# Substitutions in a minibinder against a Thermoplasmata CoA-binding protein

The starting design is an 83-residue minibinder that lays an N-terminal loop and two helices against its target, a CoA-binding protein from Thermoplasmata. All structures and binding outcomes here are computed, not measured.

Target sequence: MRIMLIKNEDKILKIAKNAKNVAVVGISENKERASYQISQQIKDRYNLFMVNPRYYGKEILGKKVYASLKDIEEKIDIVNVFRNPKFIEEILREAVEINAKVVWLQPGSENMELIEKYKDKIDIIYNSCLGVVSKMIK

Starting design: QYYFVPNHKRYLRQLAALLELAEKGELSLDDSELALFLVREAIAFFEKRVKGAEKEIKELKDFEKRLIKIVKILEKRDRRRRQ

Predicted complex (target, then binder):
Amino acid sequence: MRIMLIKNEDKILKIAKNAKNVAVVGISENKERASYQISQQIKDRYNLFMVNPRYYGKEILGKKVYASLKDIEEKIDIVNVFRNPKFIEEILREAVEINAKVVWLQPGSENMELIEKYKDKIDIIYNSCLGVVSKMIK
Amino acid sequence: QYYFVPNHKRYLRQLAALLELAEKGELSLDDSELALFLVREAIAFFEKRVKGAEKEIKELKDFEKRLIKIVKILEKRDRRRRQ
């Protein structure tokens, strides 16, 4: 079994369809950012957990912002990542620690070296947008 | 430090599929606006990677033109409903 890199489009659709709890790592209050726009469009399908230490204590899209994935008590199905590729390793470590089901690296957040390093530790989706995929779910 | 990124072929197919839904009339105004936003963001991303991205940029600019037409039609319908 190819166990940690999810390349199959049907499997990606199934993951997006079955998920309930989605952590949005790198959420911004800036409406011109993909993190905000995508979260606004998927908030009615998923329970969103906003994560960004920069905005800890604020509310974005009516949800409090957590400092870390580790502060979320609920089980996370998708860790949806909007971060510069240089800074995703800590997020990958935290996702493994909390036993999140999958890390979804949004386009522009991918780091192939880190993907190779963590592919044995947690399921990873890349080269895909949850905002787009969620609109294709029947 | 340098890092390798994927070629984004799957993401481009996803954007194309979303555009097809919009052309069939199966997306709301809000979802069509998201599609247009994401296409524009992808254009900007690929333009920063000039060499090796000319095909992707050309394809995405076609998507942008098609989505602009759809959004304009939906905006007119939305204004009429409010009147």
């Amino acid at each position: 079994m190819r166990i940690m890199l999810i390349k199959n489009e049907d499997k990606i659709l199934k993951i997006a369809k079955n998920a309930k709890n989605v952590a949005v790592v790198g959420i911004s209050e800036n409406k011109e950012r993909a993190s905000y726009q995508i979260s606004q469009q998927i908030k009615d399908r998923y329970n969103l957990f906003m994560v960004n230490p920069r905005y800890y204590g604020k509310e974005i899209l009516g949800k409090k912002v957590y400092a870390s994935l580790k502060d979320i008590e609920e089980k996370i199905d998708i860790v949806n990542v909007f971060r510069n590729p240089k800074f995703i390793e800590e997020i990958l470590r935290e996702a493994v620690e909390i036993n999140a089901k999958v890390v979804w690296l949004q386009p522009g957040s991918e780091n192939m070296e880190l993907i190779e390093k963590y592919k044995d530790k947690i399921d990873i989706i890349y080269n895909s947008c949850l905002g787009v995929v969620s609109k294709m779910i029947k | 430090q340098y890092y390798f990124v994927p070629n984004h072929k799957r993401y481009l197919r996803q954007l194309a599929a979303l555009l097809e839904l919009a052309e069939k009339g199966e997306l709301s105004l809000d979802d069509s606006e998201l599609a247009l936003f994401l296409v524009r963001e992808a254009i900007a991303f690929f333009e920063k990677r000039v060499k090796g991205a000319e095909k992707e940029i050309k394809e995405l600019k076609d998507f942008e033109k098609r989505l602009i037409k759809i959004v304009k039609i939906l905006e007119k319908r939305d204004r009429r409903r409010r009147q």

In the binder's loop, Pro6 rests on target Glu110, Met112 and Tyr126. In helix 1, Arg10, Tyr11 and Gln14 hydrogen-bond to the target loop spanning Tyr126 to Cys129, while Ala17, Leu18 and Leu21 meet the target's C-terminal helix. Helix 2 presents Leu34, Phe37 and Leu38 to the target helix bearing Ala34, Gln37 and Ile38. Below, residues belong to the binder unless marked as the target's.

## Lysine in place of Leu38

Leu38, in helix 2, lies against target Ile38. With lysine tried here, predicted binding drops sharply. The mutant has no reliable pose, probably because a charged group is poorly accommodated at a hydrophobic contact.

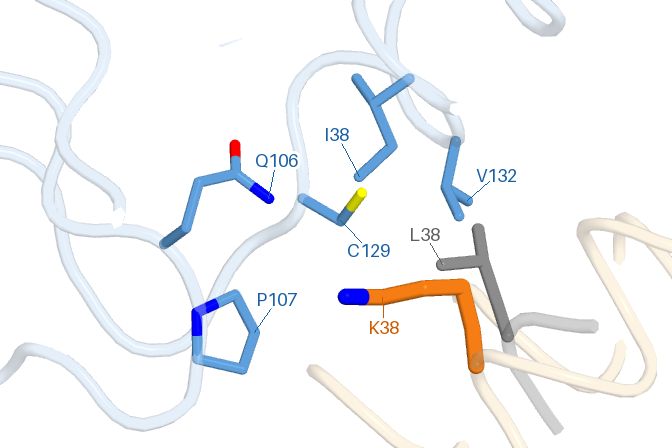
Lysine (orange) in place of Leu38 (gray), with target Ile38, Gln106, Pro107, Cys129 and Val132 in blue. Each close-up shows one of several predicted models, with close polar atoms joined by dashes; the text follows the consensus of the predictions, so the two can differ.

## Tryptophan in place of Leu18

Leu18, in helix 1, contacts target Val132 and Lys135. In terms of predicted binding, tryptophan makes the binder inferior to the running best. Its placement is uncertain, and the indole may be too bulky for the space between the helices.

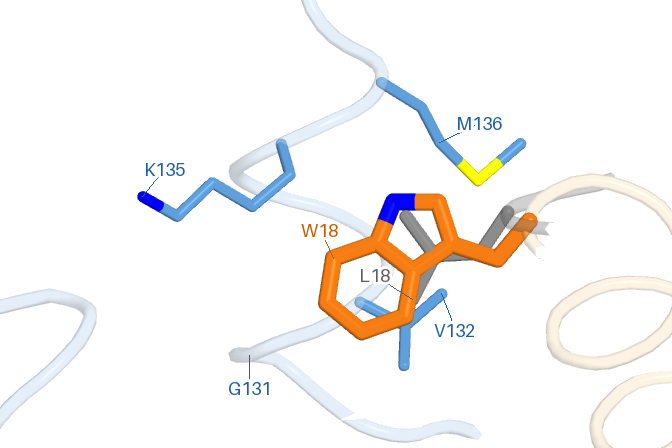
Tryptophan in place of Leu18, with target Gly131, Val132, Lys135 and Met136.

## Methionine in place of Gln14

Gln14, in helix 1, hydrogen-bonds to target Ser128 and the backbone of target Cys129, and touches target Val132 and Val133. The methionine variant is predicted to bind far worse. No dependable complex emerges. Methionine has similar reach but no amide, which suggests that the hydrogen bonds matter.

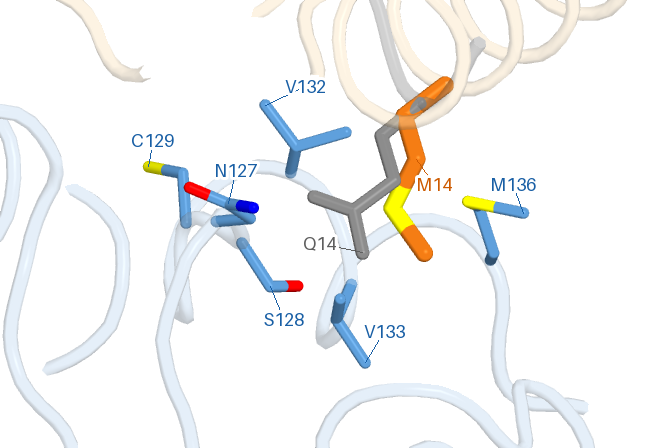
Methionine in place of Gln14, with target Ser128, Cys129, Val132 and Val133.

## Isoleucine in place of Gln14 and histidine in place of Phe37

Gln14 bonds to target Ser128 and Cys129, while Phe37, in helix 2, covers target Glu32, Ala34 and Gln37. Relative to the running best, the pair is expected to be highly detrimental to binding. The pose is unresolved. Isoleucine's inability to replace the amide's bonds is a plausible cause, but neither substitution is tested alone.

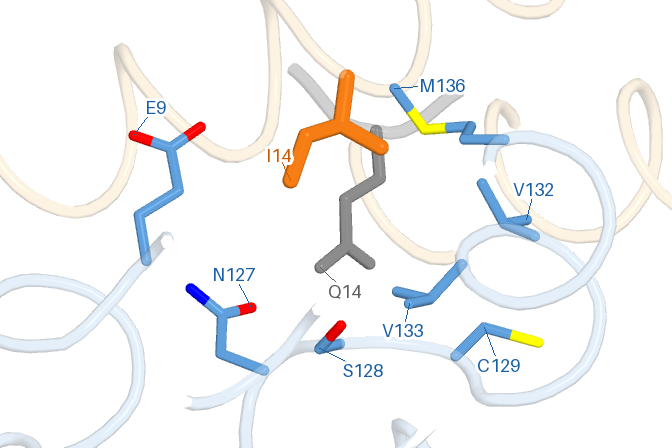
Isoleucine in place of Gln14, with target Ser128, Cys129, Val132 and Val133.

## Methionine in place of Tyr2

Tyr2, near the start of the loop, only grazes target Glu113. The methionine variant behaves in the model as a binder equivalent to the running best. Met2 finds no lasting contact, so this side chain probably contributes little.

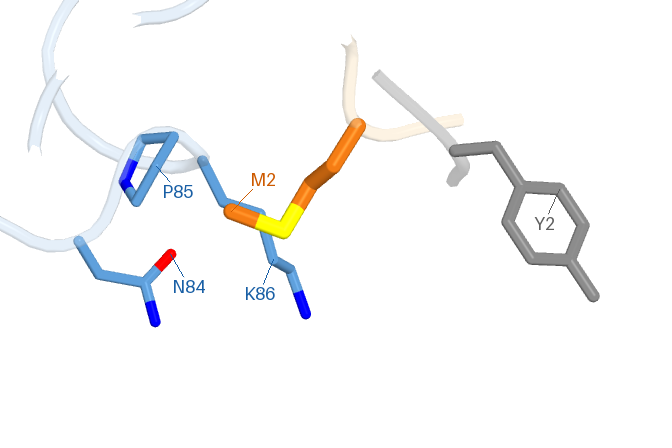
Methionine in place of Tyr2, with target Asn84, Pro85 and Lys86.

## Methionine in place of Tyr3 and glutamine in place of Leu18

Tyr3, in the loop, rests on target Pro85, Lys86 and Asn111, and Leu18 on target Val132 and Lys135. If tested, this mutant is expected to come out far behind the running best. It cannot be placed reliably. Loss of the aromatic ring, a polar group beside target Val132, or both could be responsible.

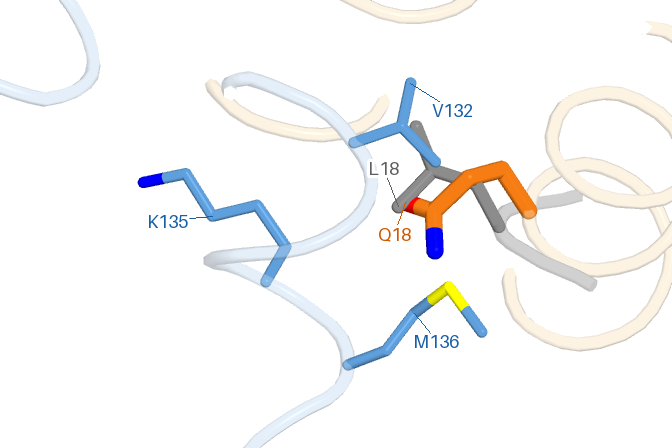
Glutamine in place of Leu18, with target Val132, Lys135 and Met136.

## Proline in place of Asp31

Asp31, in helix 2, forms a salt bridge with target Lys135. When proline is tried, modelled binding drops. No clear pose results. Proline removes the charge and can distort a helix, and either effect might account for the decline.

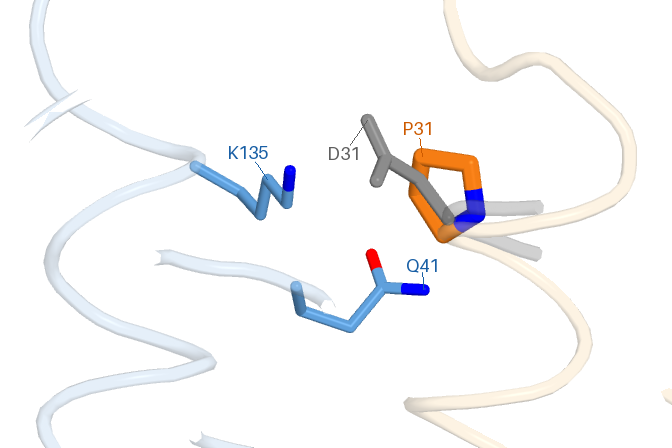
Proline in place of Asp31, with target Gln41 and Lys135.

## Glutamine in place of Leu21

Leu21, in helix 1, sits against target Met136. For binding, glutamine is predicted to make the design inferior to the running best. The new contacts are uncertain, but an amide is presumably a poorer partner for the nonpolar methionine.

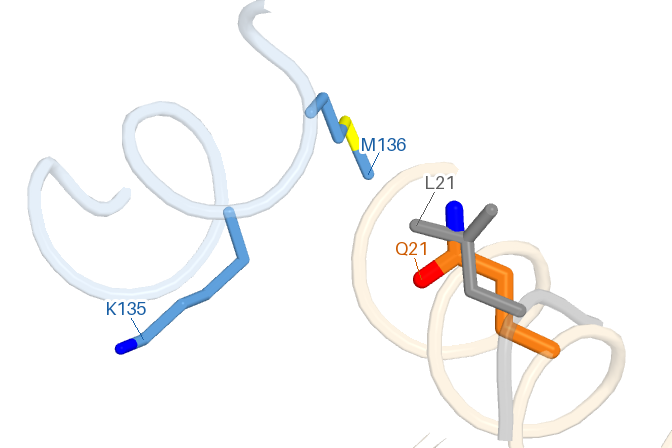
Glutamine in place of Leu21, with target Lys135 and Met136.

## Asparagine in place of Phe4

Phe4, in the loop, shares a backbone-to-backbone hydrogen bond with target Met112. The asparagine variant is computed to bind about as well. Asn4 keeps that bond, although Arg10 loses one to the backbone of target Lys7. A main-chain contact probably depends little on the side chain.

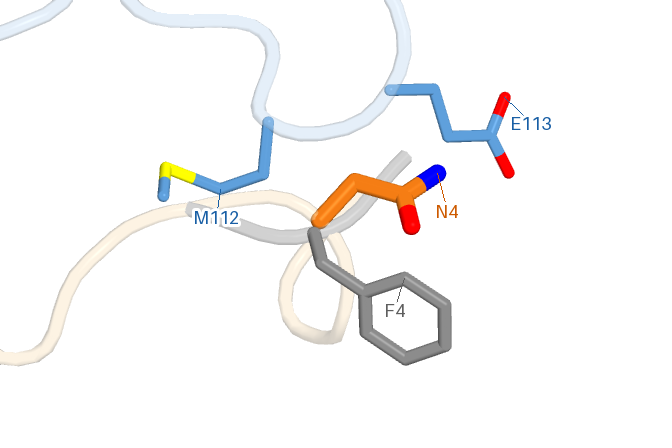
Asparagine in place of Phe4, with target Met112 and Glu113.

## Asparagine in place of Phe37

The ring of Phe37 lies across target Glu32, Ala34 and Gln37. Asparagine is predicted to be highly beneficial for binding, and this mutant replaces the starting design as the running best. Asn37 touches target Gln37 and hydrogen-bonds to it. Pairing two amides may suit this largely polar patch.

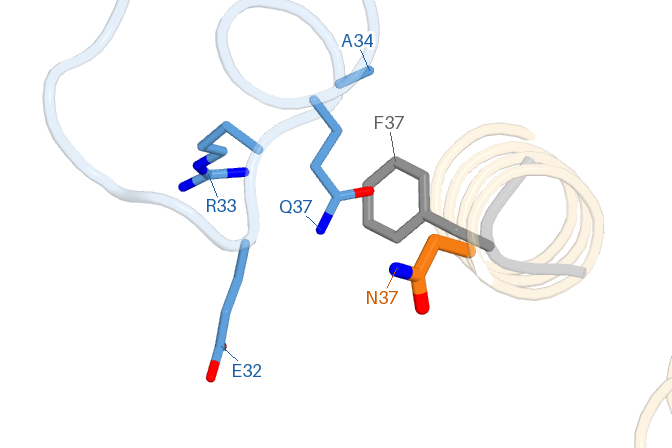
Asparagine in place of Phe37, with target Glu32, Arg33, Ala34 and Gln37.

## Histidine in place of Arg49

Arg49, far along helix 2, has no persistent target contact in the running best. The histidine variant is modelled as an equivalent binder. His49 is likewise unengaged, which probably explains the indifference.

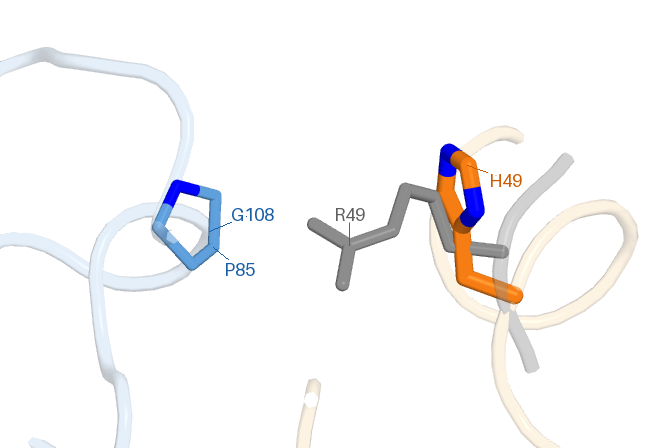
Histidine in place of Arg49, with target Pro85 and Gly108.

## Phenylalanine in place of Pro6

Pro6 seats the loop on target Glu110, Met112 and Tyr126. In a binding test, the phenylalanine mutant would be expected to fall behind the running best. Phe6 lies against target Asn127 instead, and Val5 picks up target Met112. The broad, rigid ring may not fit where proline sits.

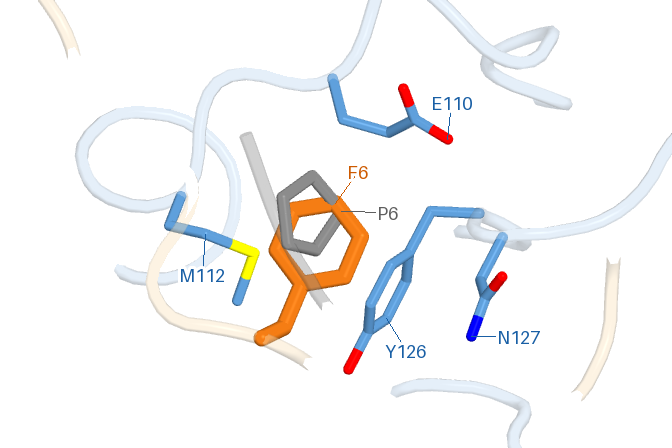
Phenylalanine in place of Pro6, with target Glu110, Met112, Tyr126 and Asn127.

## Methionine in place of Pro6 and phenylalanine in place of Asn37

Pro6 contacts target Glu110, Met112 and Tyr126, and Asn37 hydrogen-bonds to target Gln37. With both substitutions tried together, predicted binding rises, and the mutant becomes the running best.

Met6 only brushes target Asn127, Phe37 regains its original contacts, and Glu41 loses a hydrogen bond to the backbone of target Ala34. Because position 37 has reverted, Met6 is the sole difference from the starting design and so appears to supply the gain over it, though these contacts do not explain how. Met6 is not tested alongside Asn37.

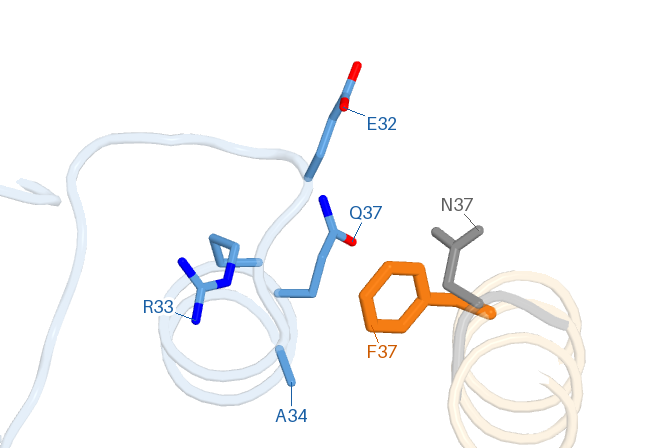
Phenylalanine in place of Asn37, with target Glu32, Arg33, Ala34 and Gln37.

## Isoleucine in place of His8 and glutamate in place of Asp30

In the running best, His8 in the loop skims target Asn127, and Asp30 in helix 2 skims target Gln41. In terms of computed binding, the pair makes the binder inferior. Ile8 and Glu30 keep the same faint contacts, leaving the decline unexplained and attributable to neither alone.

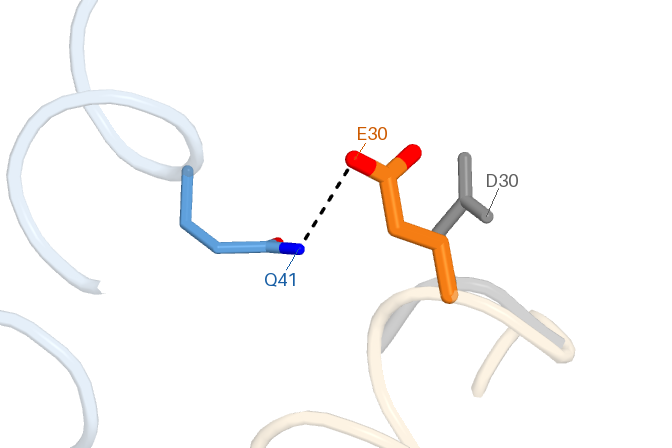
Glutamate in place of Asp30, with target Gln41.

## Phenylalanine in place of Leu34

Leu34, in helix 2, now touches target Gln37 and Gln41. The phenylalanine variant is predicted to bind better and is carried forward as the running best.

Phe34 reaches target Ile38 and Gln41 on one helix and target Gly131 and Lys135 on another, so the larger ring plausibly fills the space between them. Leu15 and Leu38 gain contact with target Val132. Gln14 trades target Val132 for target Met136 and loses its bond to target Cys129, while Phe37 leaves target Glu32.

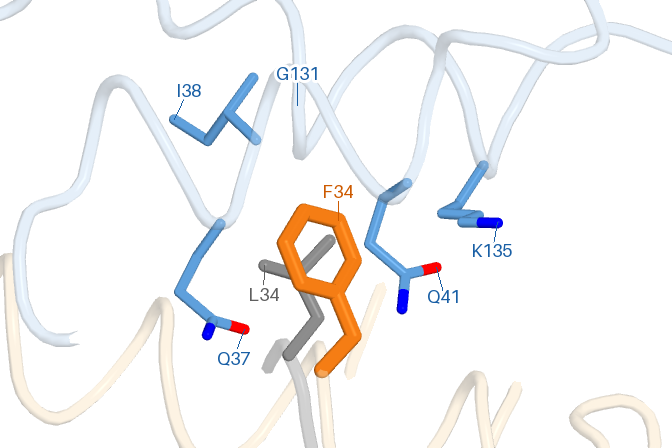
Phenylalanine in place of Leu34, with target Gln37, Ile38, Gln41, Gly131 and Lys135.

## Glutamate in place of Gln14

Gln14 now hydrogen-bonds to target Ser128 and rests on target Met136. Relative to the running best, glutamate is expected to be neutral for binding. Glu14 bonds to target Ser128 and the backbone of target Cys129, and touches target Val132. Unlike methionine and isoleucine, it preserves both glutamine's shape and a polar tip, which may be what the site requires.

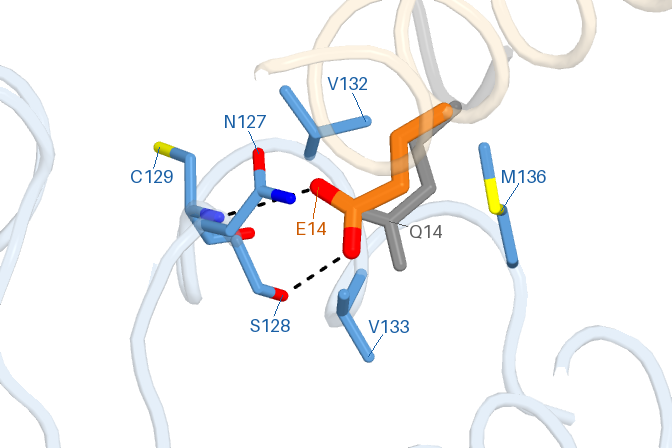
Glutamate in place of Gln14, with target Ser128, Cys129, Val132 and Met136.

## Histidine in place of Arg13

Arg13, in helix 1, forms a salt bridge with target Glu9. In the model, the histidine variant behaves as a binder equivalent to the running best. His13 leans on target Leu5, Leu21 regains target Met136, and Leu18 loses target Lys135. The bridge may be worth little, or the new packing may offset its loss.

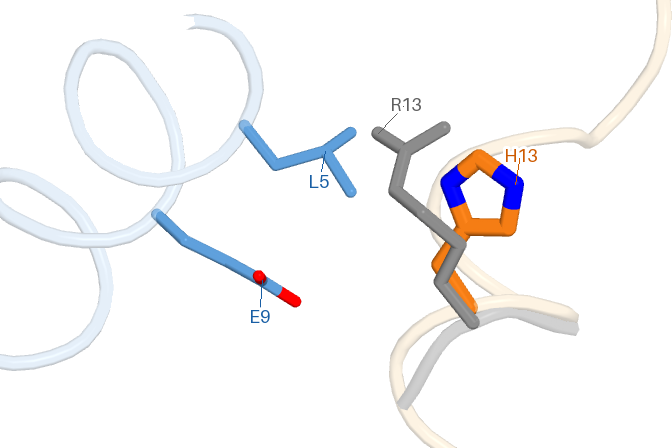
Histidine in place of Arg13, with target Leu5 and Glu9.

## Alanine in place of Phe4

In the running best, Phe4 lies against target Met112. If tested, the alanine mutant is expected to come out level with it. Ala4 holds no stable contact, but Tyr3 settles on target Gly108 and hydrogen-bonds to the backbones of target Gly108 and Glu110. The loop seems able to compensate by rearranging.

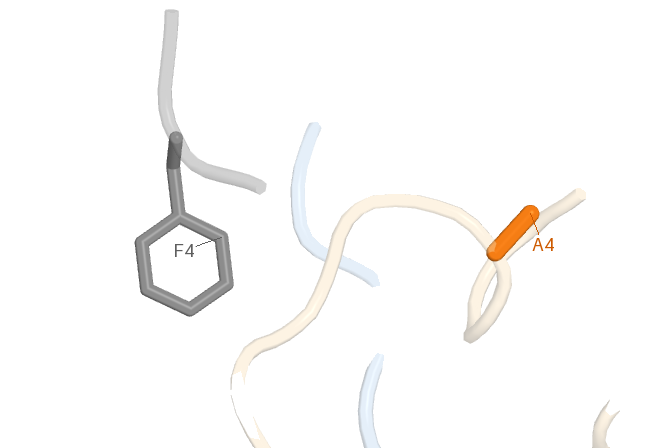
Alanine in place of Phe4, with the old binder laid onto the new pose and no target residue near enough to draw.

## Asparagine in place of Asp30

Asp30 makes only glancing contact with target Gln41. With asparagine tried here, modelled binding holds steady. Asn30 hydrogen-bonds to target Gln41, but a bond at the rim of the interface may do little more than replace one to water.

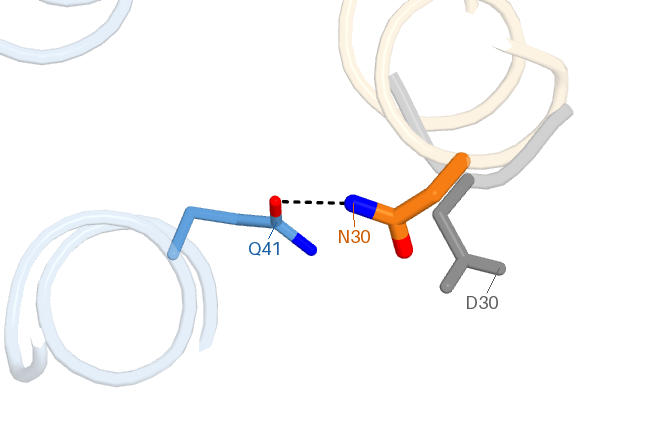
Asparagine in place of Asp30, with target Gln41.

## The design and its interface

The overall best design carries methionine in place of Pro6 and phenylalanine in place of Leu34. Position 37 is again phenylalanine, and none of the neutral substitutions is retained. It is predicted to bind far better than the starting design.

Final design: QYYFVMNHKRYLRQLAALLELAEKGELSLDDSEFALFLVREAIAFFEKRVKGAEKEIKELKDFEKRLIKIVKILEKRDRRRRQ

Its interface is modelled with confidence. In this complex, Met6 occupies proline's former site on target Glu110, Met112 and Tyr126. Along helix 2, Phe45 covers target Pro107 and Gly108, and Arg49 hydrogen-bonds to the backbone of target Gly108.

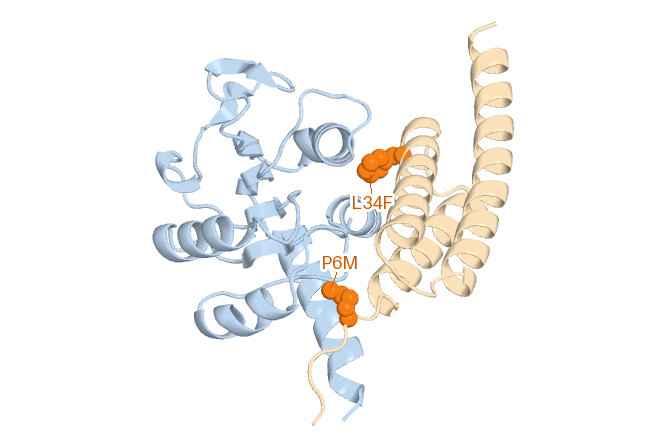
The whole final complex, with the target pale blue, the binder pale orange and the side chains that differ from the start as orange spheres.

The predictions favor a hydrogen-bonded center flanked by hydrophobic packing. At the center, Arg10 and Tyr11, neither of them varied, hold the target loop around Asn127, and position 14 does best with glutamine or glutamate bonding to target Ser128. Around it, the favored residues are leucines at 18, 21 and 38, phenylalanine at 34 to span two target helices, aspartate at 31 opposite target Lys135, and methionine at 6. At 37, asparagine is favored alongside Pro6, while phenylalanine serves alongside Met6.

Positions 2, 4, 13, 30 and 49 tolerate the single substitutions tried. The predictions disfavor nonpolar residues at 14, lysine at 38, glutamine at 21, proline at 31, and bulky aromatic rings at 6 or 18.